# Design review of a minibinder for a bacterial BolA family regulator

A loop histidine is the most distinctive residue of this site on the target, a bacterial BolA family transcriptional regulator. The starting minibinder, 78 residues long, meets it with a strand and a helix. The same binder strand pairs with a target strand and lays side chains against the target's helices.

Target sequence: MNRPTTHHMERLLREHFPDARIEIVDESHLHAGHAGARAHGGGHYRLAITSKAFAGLSRVQRHQRVYQALKPLMREAIHALSITAHAPGHED

Starting binder: GVVVEEMEEDYYRVRLPRISEEKVREIFRRFSPAENVLLLKPDGTIMLVSRKYLLEYAKKNPGAPVTIRITKEDLESQ

All structures and outcomes here are computed predictions, with no measured affinities behind them. Each variant mutates the binder and is compared with the baseline, the best design up to that point.

1. Leucine 48 to tyrosine alters the binder's third strand, where the leucine rests against target Tyr67, Met74 and Leu81 and shares a backbone hydrogen bond with Leu81. The variant is disfavored by the calculation and is dropped. No reliable bound structure emerges, but a larger ring with a polar tip probably fits this hydrophobic patch poorly.

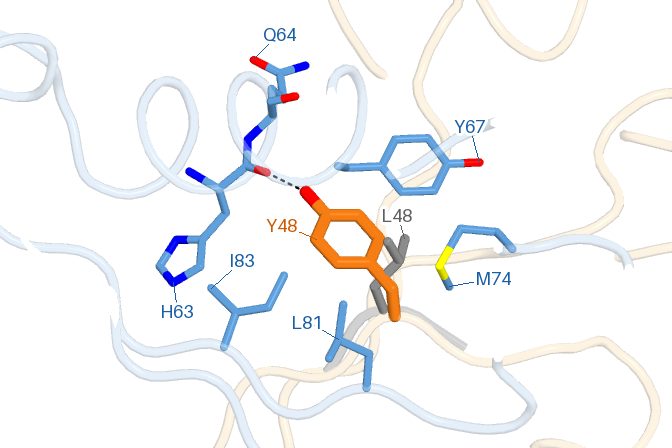
Leucine 48 (gray) to tyrosine (orange), with target residues including Tyr67, Met74 and Leu81 in blue. Throughout, dashed lines are the polar contacts of just the one model drawn; some don't hold up in repeat predictions, and the text doesn't count them.

2. Serine 50 to leucine replaces a third-strand residue that hydrogen bonds to both the backbone and the side chain of that histidine, target His79. The modelled interaction gets weaker, so serine stays. The binder's placement becomes uncertain, perhaps because leucine lacks the hydroxyl and crowds a close polar contact.

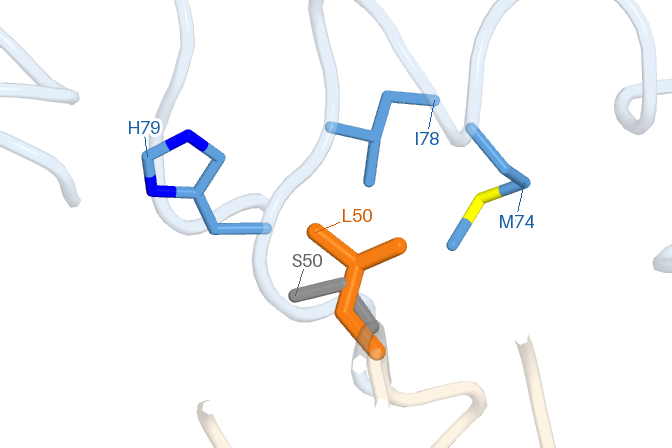
Serine 50 to leucine, beside target Met74, Ile78 and His79.

3. Isoleucine 46 to glutamine comes with glutamate 56 to threonine. The third-strand isoleucine lies against target Arg59 and His63, while the helical glutamate hydrogen bonds to target His79. The pair comes out behind in the prediction and is set aside. Losing either contact could be responsible, and there is no dependable model of the complex to separate them.

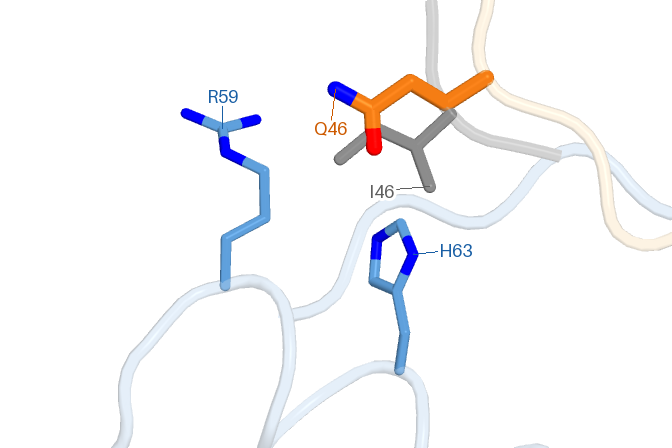
Isoleucine 46 to glutamine, with target Arg59 and His63.

4. Isoleucine 46 to tyrosine changes the same contact, this time alongside aspartate 74 to isoleucine. The loop aspartate hydrogen bonds to target Tyr67 and forms a salt bridge with target Lys71. This variant is less likely to bind, by the model, and is not kept. It cannot be placed with confidence; excess bulk at 46, lost polar bonds at 74 or both may be the cause.

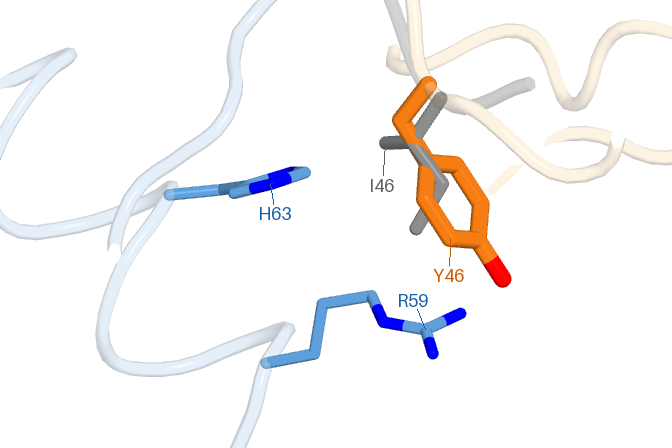
Isoleucine 46 to tyrosine, with target Arg59 and His63.

5. Glutamate 35 to glycine removes a loop side chain touching target Arg75, and tyrosine 53 to phenylalanine trims a helix residue lying against target His44, His79 and Ala80. The prediction is essentially unchanged, and the baseline stands. Gly35 only grazes target Met74, while Phe53 keeps the tyrosine's partners, which suggests that the hydroxyl is dispensable.

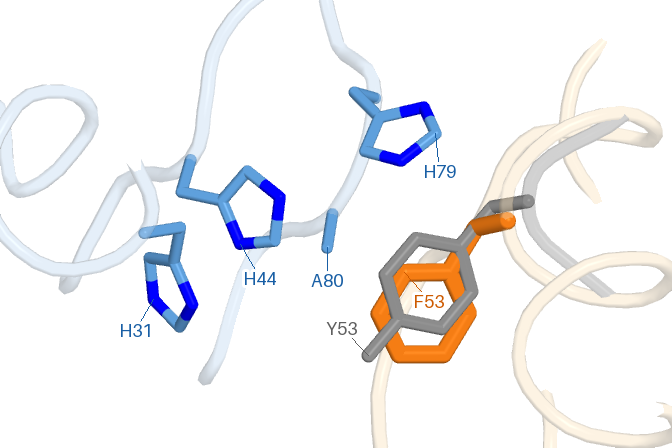
Tyrosine 53 to phenylalanine, near target His44, His79 and Ala80.

6. Threonine 71 to phenylalanine enlarges a fourth-strand residue that scarcely reaches target Gln64. The modelled interaction gets much stronger, and this variant becomes the baseline. The ring settles against target Gln64 and Tyr67, probably covering helix surface that threonine leaves open. Nearby, binder Glu73 gains a hydrogen bond to target Gln64 and contact with Gln68. Binder Gly44 loses its backbone hydrogen bond to target Arg59, and binder Met47 eases off target Leu81.

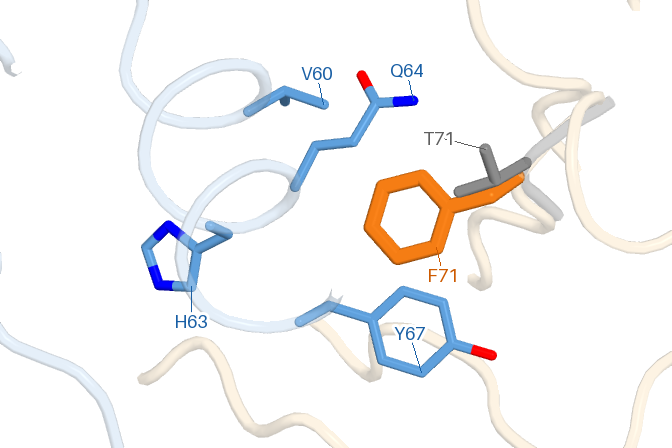
Threonine 71 to phenylalanine, with target Val60, His63, Gln64 and Tyr67.

7. Tyrosine 11 to isoleucine changes a first-strand residue that leans on target Val60. The variant comes out level in the prediction and is not adopted. Isoleucine touches Val60 too, so this contact seems not to need a ring.

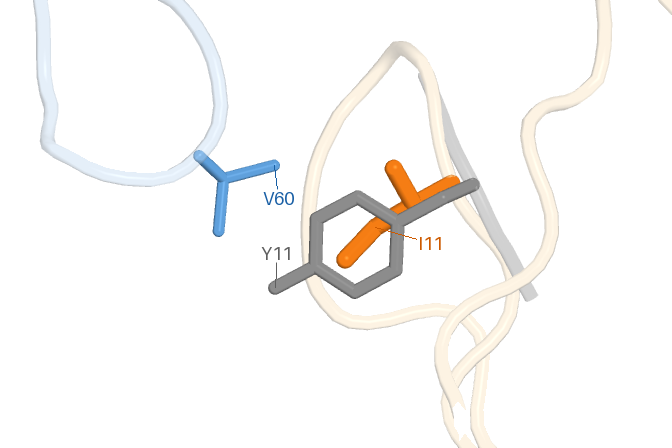
Tyrosine 11 to isoleucine, next to target Val60.

8. Valine 4 to isoleucine, in a loop with no lasting target contact, accompanies leucine 48 to isoleucine, at the patch formed by target Tyr67, Met74 and Leu81. The calculation shows no clear preference, leaving the baseline in place. Ile4 remains uninvolved. Ile48 keeps the backbone bond to Leu81 and sits against target Tyr67, Met74 and Ile83, so the patch apparently accepts another aliphatic residue of leucine's size.

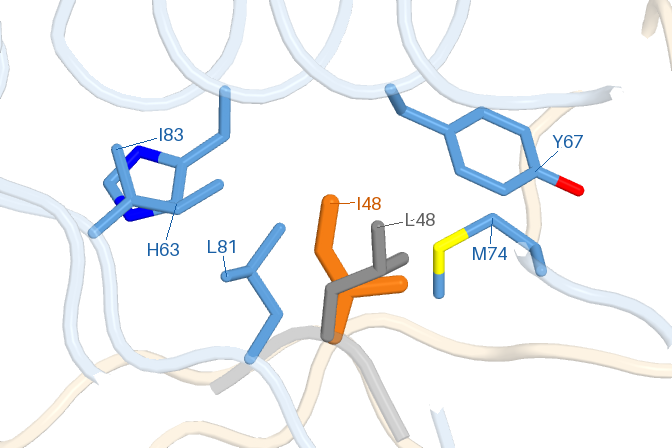
Leucine 48 to isoleucine, among target Tyr67, Met74, Leu81 and Ile83.

9. Glycine 44 to tryptophan adds bulk at a third-strand position that now only brushes target Arg59. Predicted binding stays about the same, and glycine is retained. The tryptophan finds no consistent partner on the target, which may be why its size matters so little.

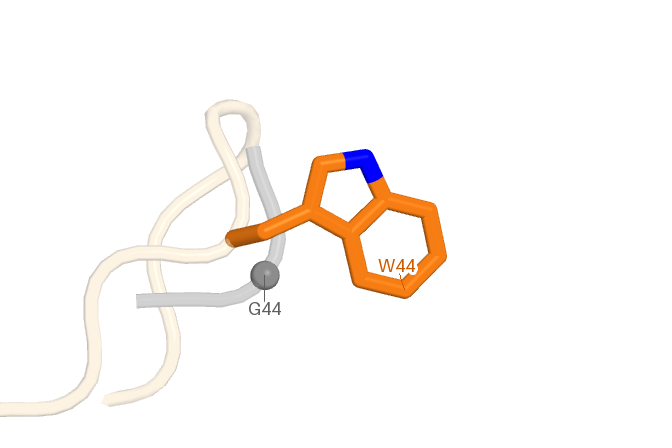
Glycine 44 to tryptophan, with no target residue near enough to draw.

10. Leucine 38 to phenylalanine is paired with lysine 52 to isoleucine. The second-strand leucine touches target His63, and the helical lysine touches target His79. The variant is expected to bind about as well as the baseline, which stays. Phe38 reaches target His63, Tyr67 and Ile83, and Ile52 still meets His79. However, binder Ser50 loses a hydrogen bond to the His79 backbone, and binder Arg69 comes near the like-charged target Arg59. Gains and losses may cancel.

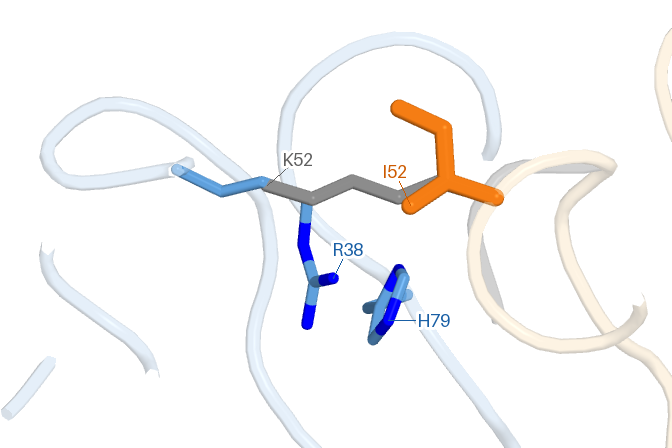
Lysine 52 to isoleucine, with target Arg38 and His79.

11. Tyrosine 11 to arginine puts a charge on the residue that contacts target Val60. The modelled interaction holds roughly steady, and the mutation is not carried forward. Arginine also lies against Val60, plausibly through the hydrocarbon part of its side chain.

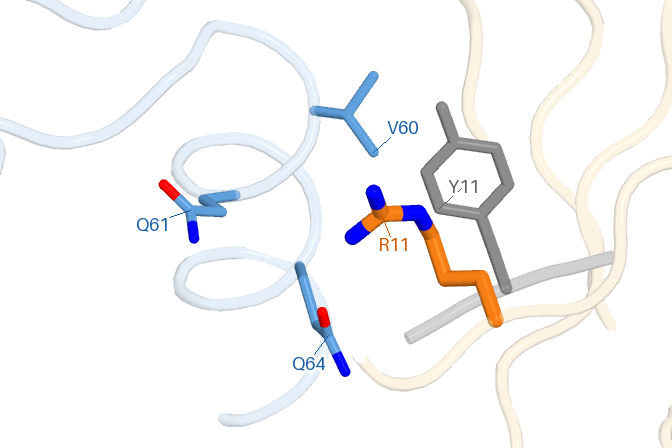
Tyrosine 11 to arginine, near target Val60, Gln61 and Gln64.

12. Tyrosine 53 to glutamate replaces the helix ring that meets target His44, His79 and Ala80. The variant is strongly disfavored by the calculation and is discarded. The model finds no convincing bound arrangement. Since phenylalanine is tolerated here, the likely problem is trading a broad aromatic surface for a charge that is costly to bury.

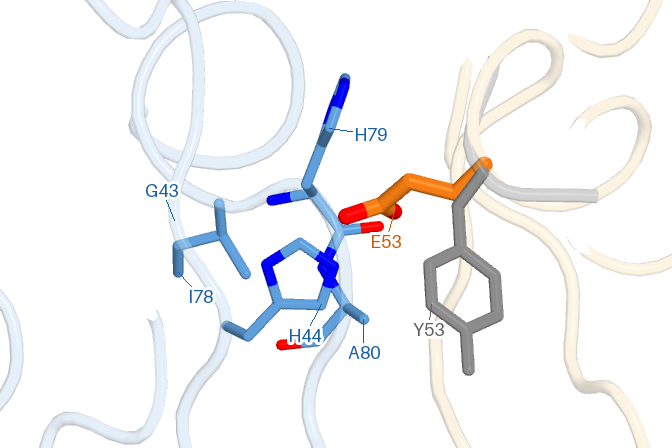
Tyrosine 53 to glutamate, overlaid on the earlier design's pose, with target His44, His79 and Ala80.

13. Aspartate 10 to glycine and methionine 47 to lysine affect marginal contacts. The loop aspartate skims target Gln61 and Gln64, and the third-strand methionine skims target Ala80, Leu81 and Ser82. The pair comes out neither ahead nor behind in the prediction and is left out. Gly10 makes no lasting contact, while Lys47 lightly touches the methionine's neighbors and target His31. Neither side chain appears to contribute much.

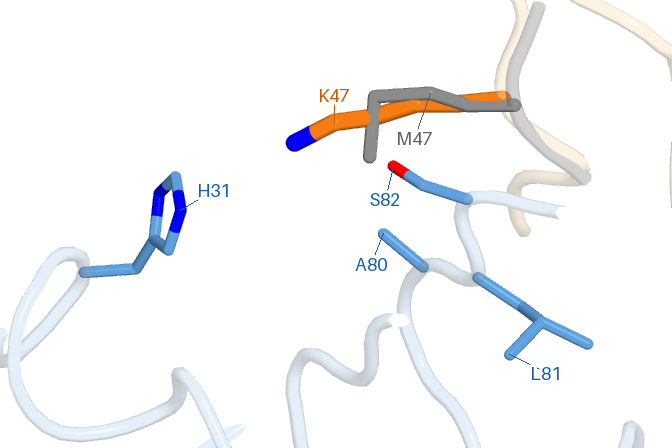
Methionine 47 to lysine, with target His31, Ala80, Leu81 and Ser82.

14. Valine 49 to tyrosine changes a third-strand residue resting on target Ala80. The variant is expected to be a far weaker binder, so valine remains. No trustworthy complex is available to inspect. Position 49 lies between the residues that pair with the target backbone, and a large ring may push the strands apart.

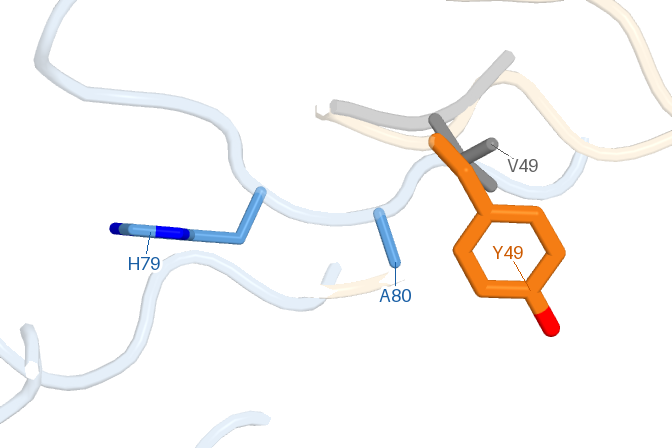
Valine 49 to tyrosine, beside target His79 and Ala80.

15. Threonine 45 to glutamate comes with arginine 69 to tyrosine. The third-strand threonine has no stable target contact, and the fourth-strand arginine touches target Val60. The variant is favored by the calculation, and both mutations enter the baseline. Glu45 forms a salt bridge with target Arg46 and a hydrogen bond with target Ser82, while Tyr69 keeps the Val60 contact. The backbones of binder Gly44 and Ile46 gain hydrogen bonds to target Arg59 and His63, respectively. The new charge pair may help, as may removing a positive charge near Arg59, but neither mutation is tested alone.

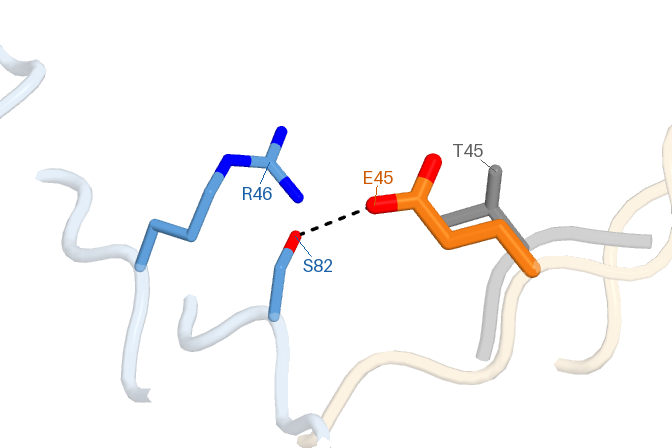
Threonine 45 to glutamate, with target Arg46 and Ser82.

16. Isoleucine 46 to methionine changes the residue that lies against target Arg59 and His63 and now bonds to His63 through its backbone. The variant comes out ahead in the prediction and becomes the baseline. Met46 touches both residues without that bond, and binder Leu48 shifts its contact from target Met74 to Ile83. A flexible, unbranched chain may fit more easily, though the contacts alone do not explain the gain.

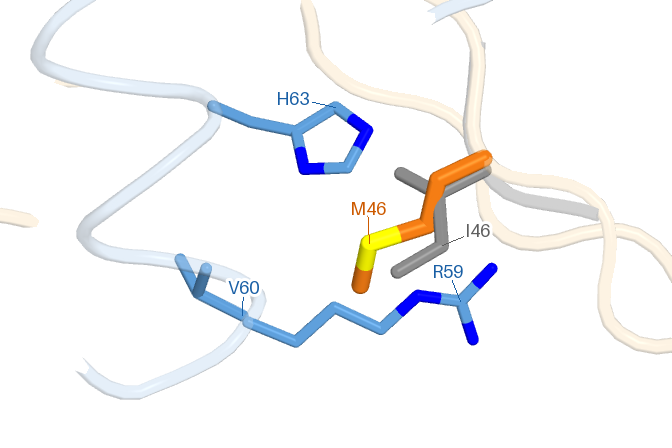
Isoleucine 46 to methionine, with target Arg59, Val60 and His63.

The best design overall is variant 16, which carries threonine 45 to glutamate, isoleucine 46 to methionine, arginine 69 to tyrosine and threonine 71 to phenylalanine. It is expected to be a far stronger binder than the starting design, and its interface is modelled with confidence.

Final binder: GVVVEEMEEDYYRVRLPRISEEKVREIFRRFSPAENVLLLKPDGEMMLVSRKYLLEYAKKNPGAPVTIYIFKEDLESQ

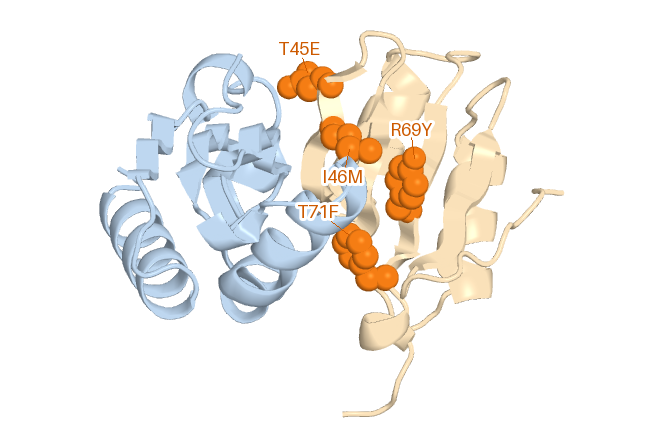
The final complex, with the target pale blue, the binder pale orange and side chains that differ from the start as orange spheres.

For this target, the predictions favor a binder strand that pairs with the backbone of target His79 and Leu81. Along that strand they prefer a leucine-sized aliphatic residue at 48, a compact valine at 49 and a hydrogen-bonding serine at 50. An aromatic ring at binder position 53 covers target His44, His79 and Ala80.

Against the target's helices, the predictions favor phenylalanine at binder position 71, the largest modelled gain, and methionine at 46. Glutamate at 45, facing target Arg46, and tyrosine at 69 are favored as a pair. Binder Glu73 and Asp74 complement target Lys71 in the final model, though their separate worth is untested. Binder positions 11, 44 and 47 tolerate the replacements tried.

The calculation argues most strongly against glutamate at 53 and tyrosine at 49, and also against tyrosine at 48 and leucine at 50. Glutamine and tyrosine at 46 deserve caution, although each is disfavored only in the company of a second mutation.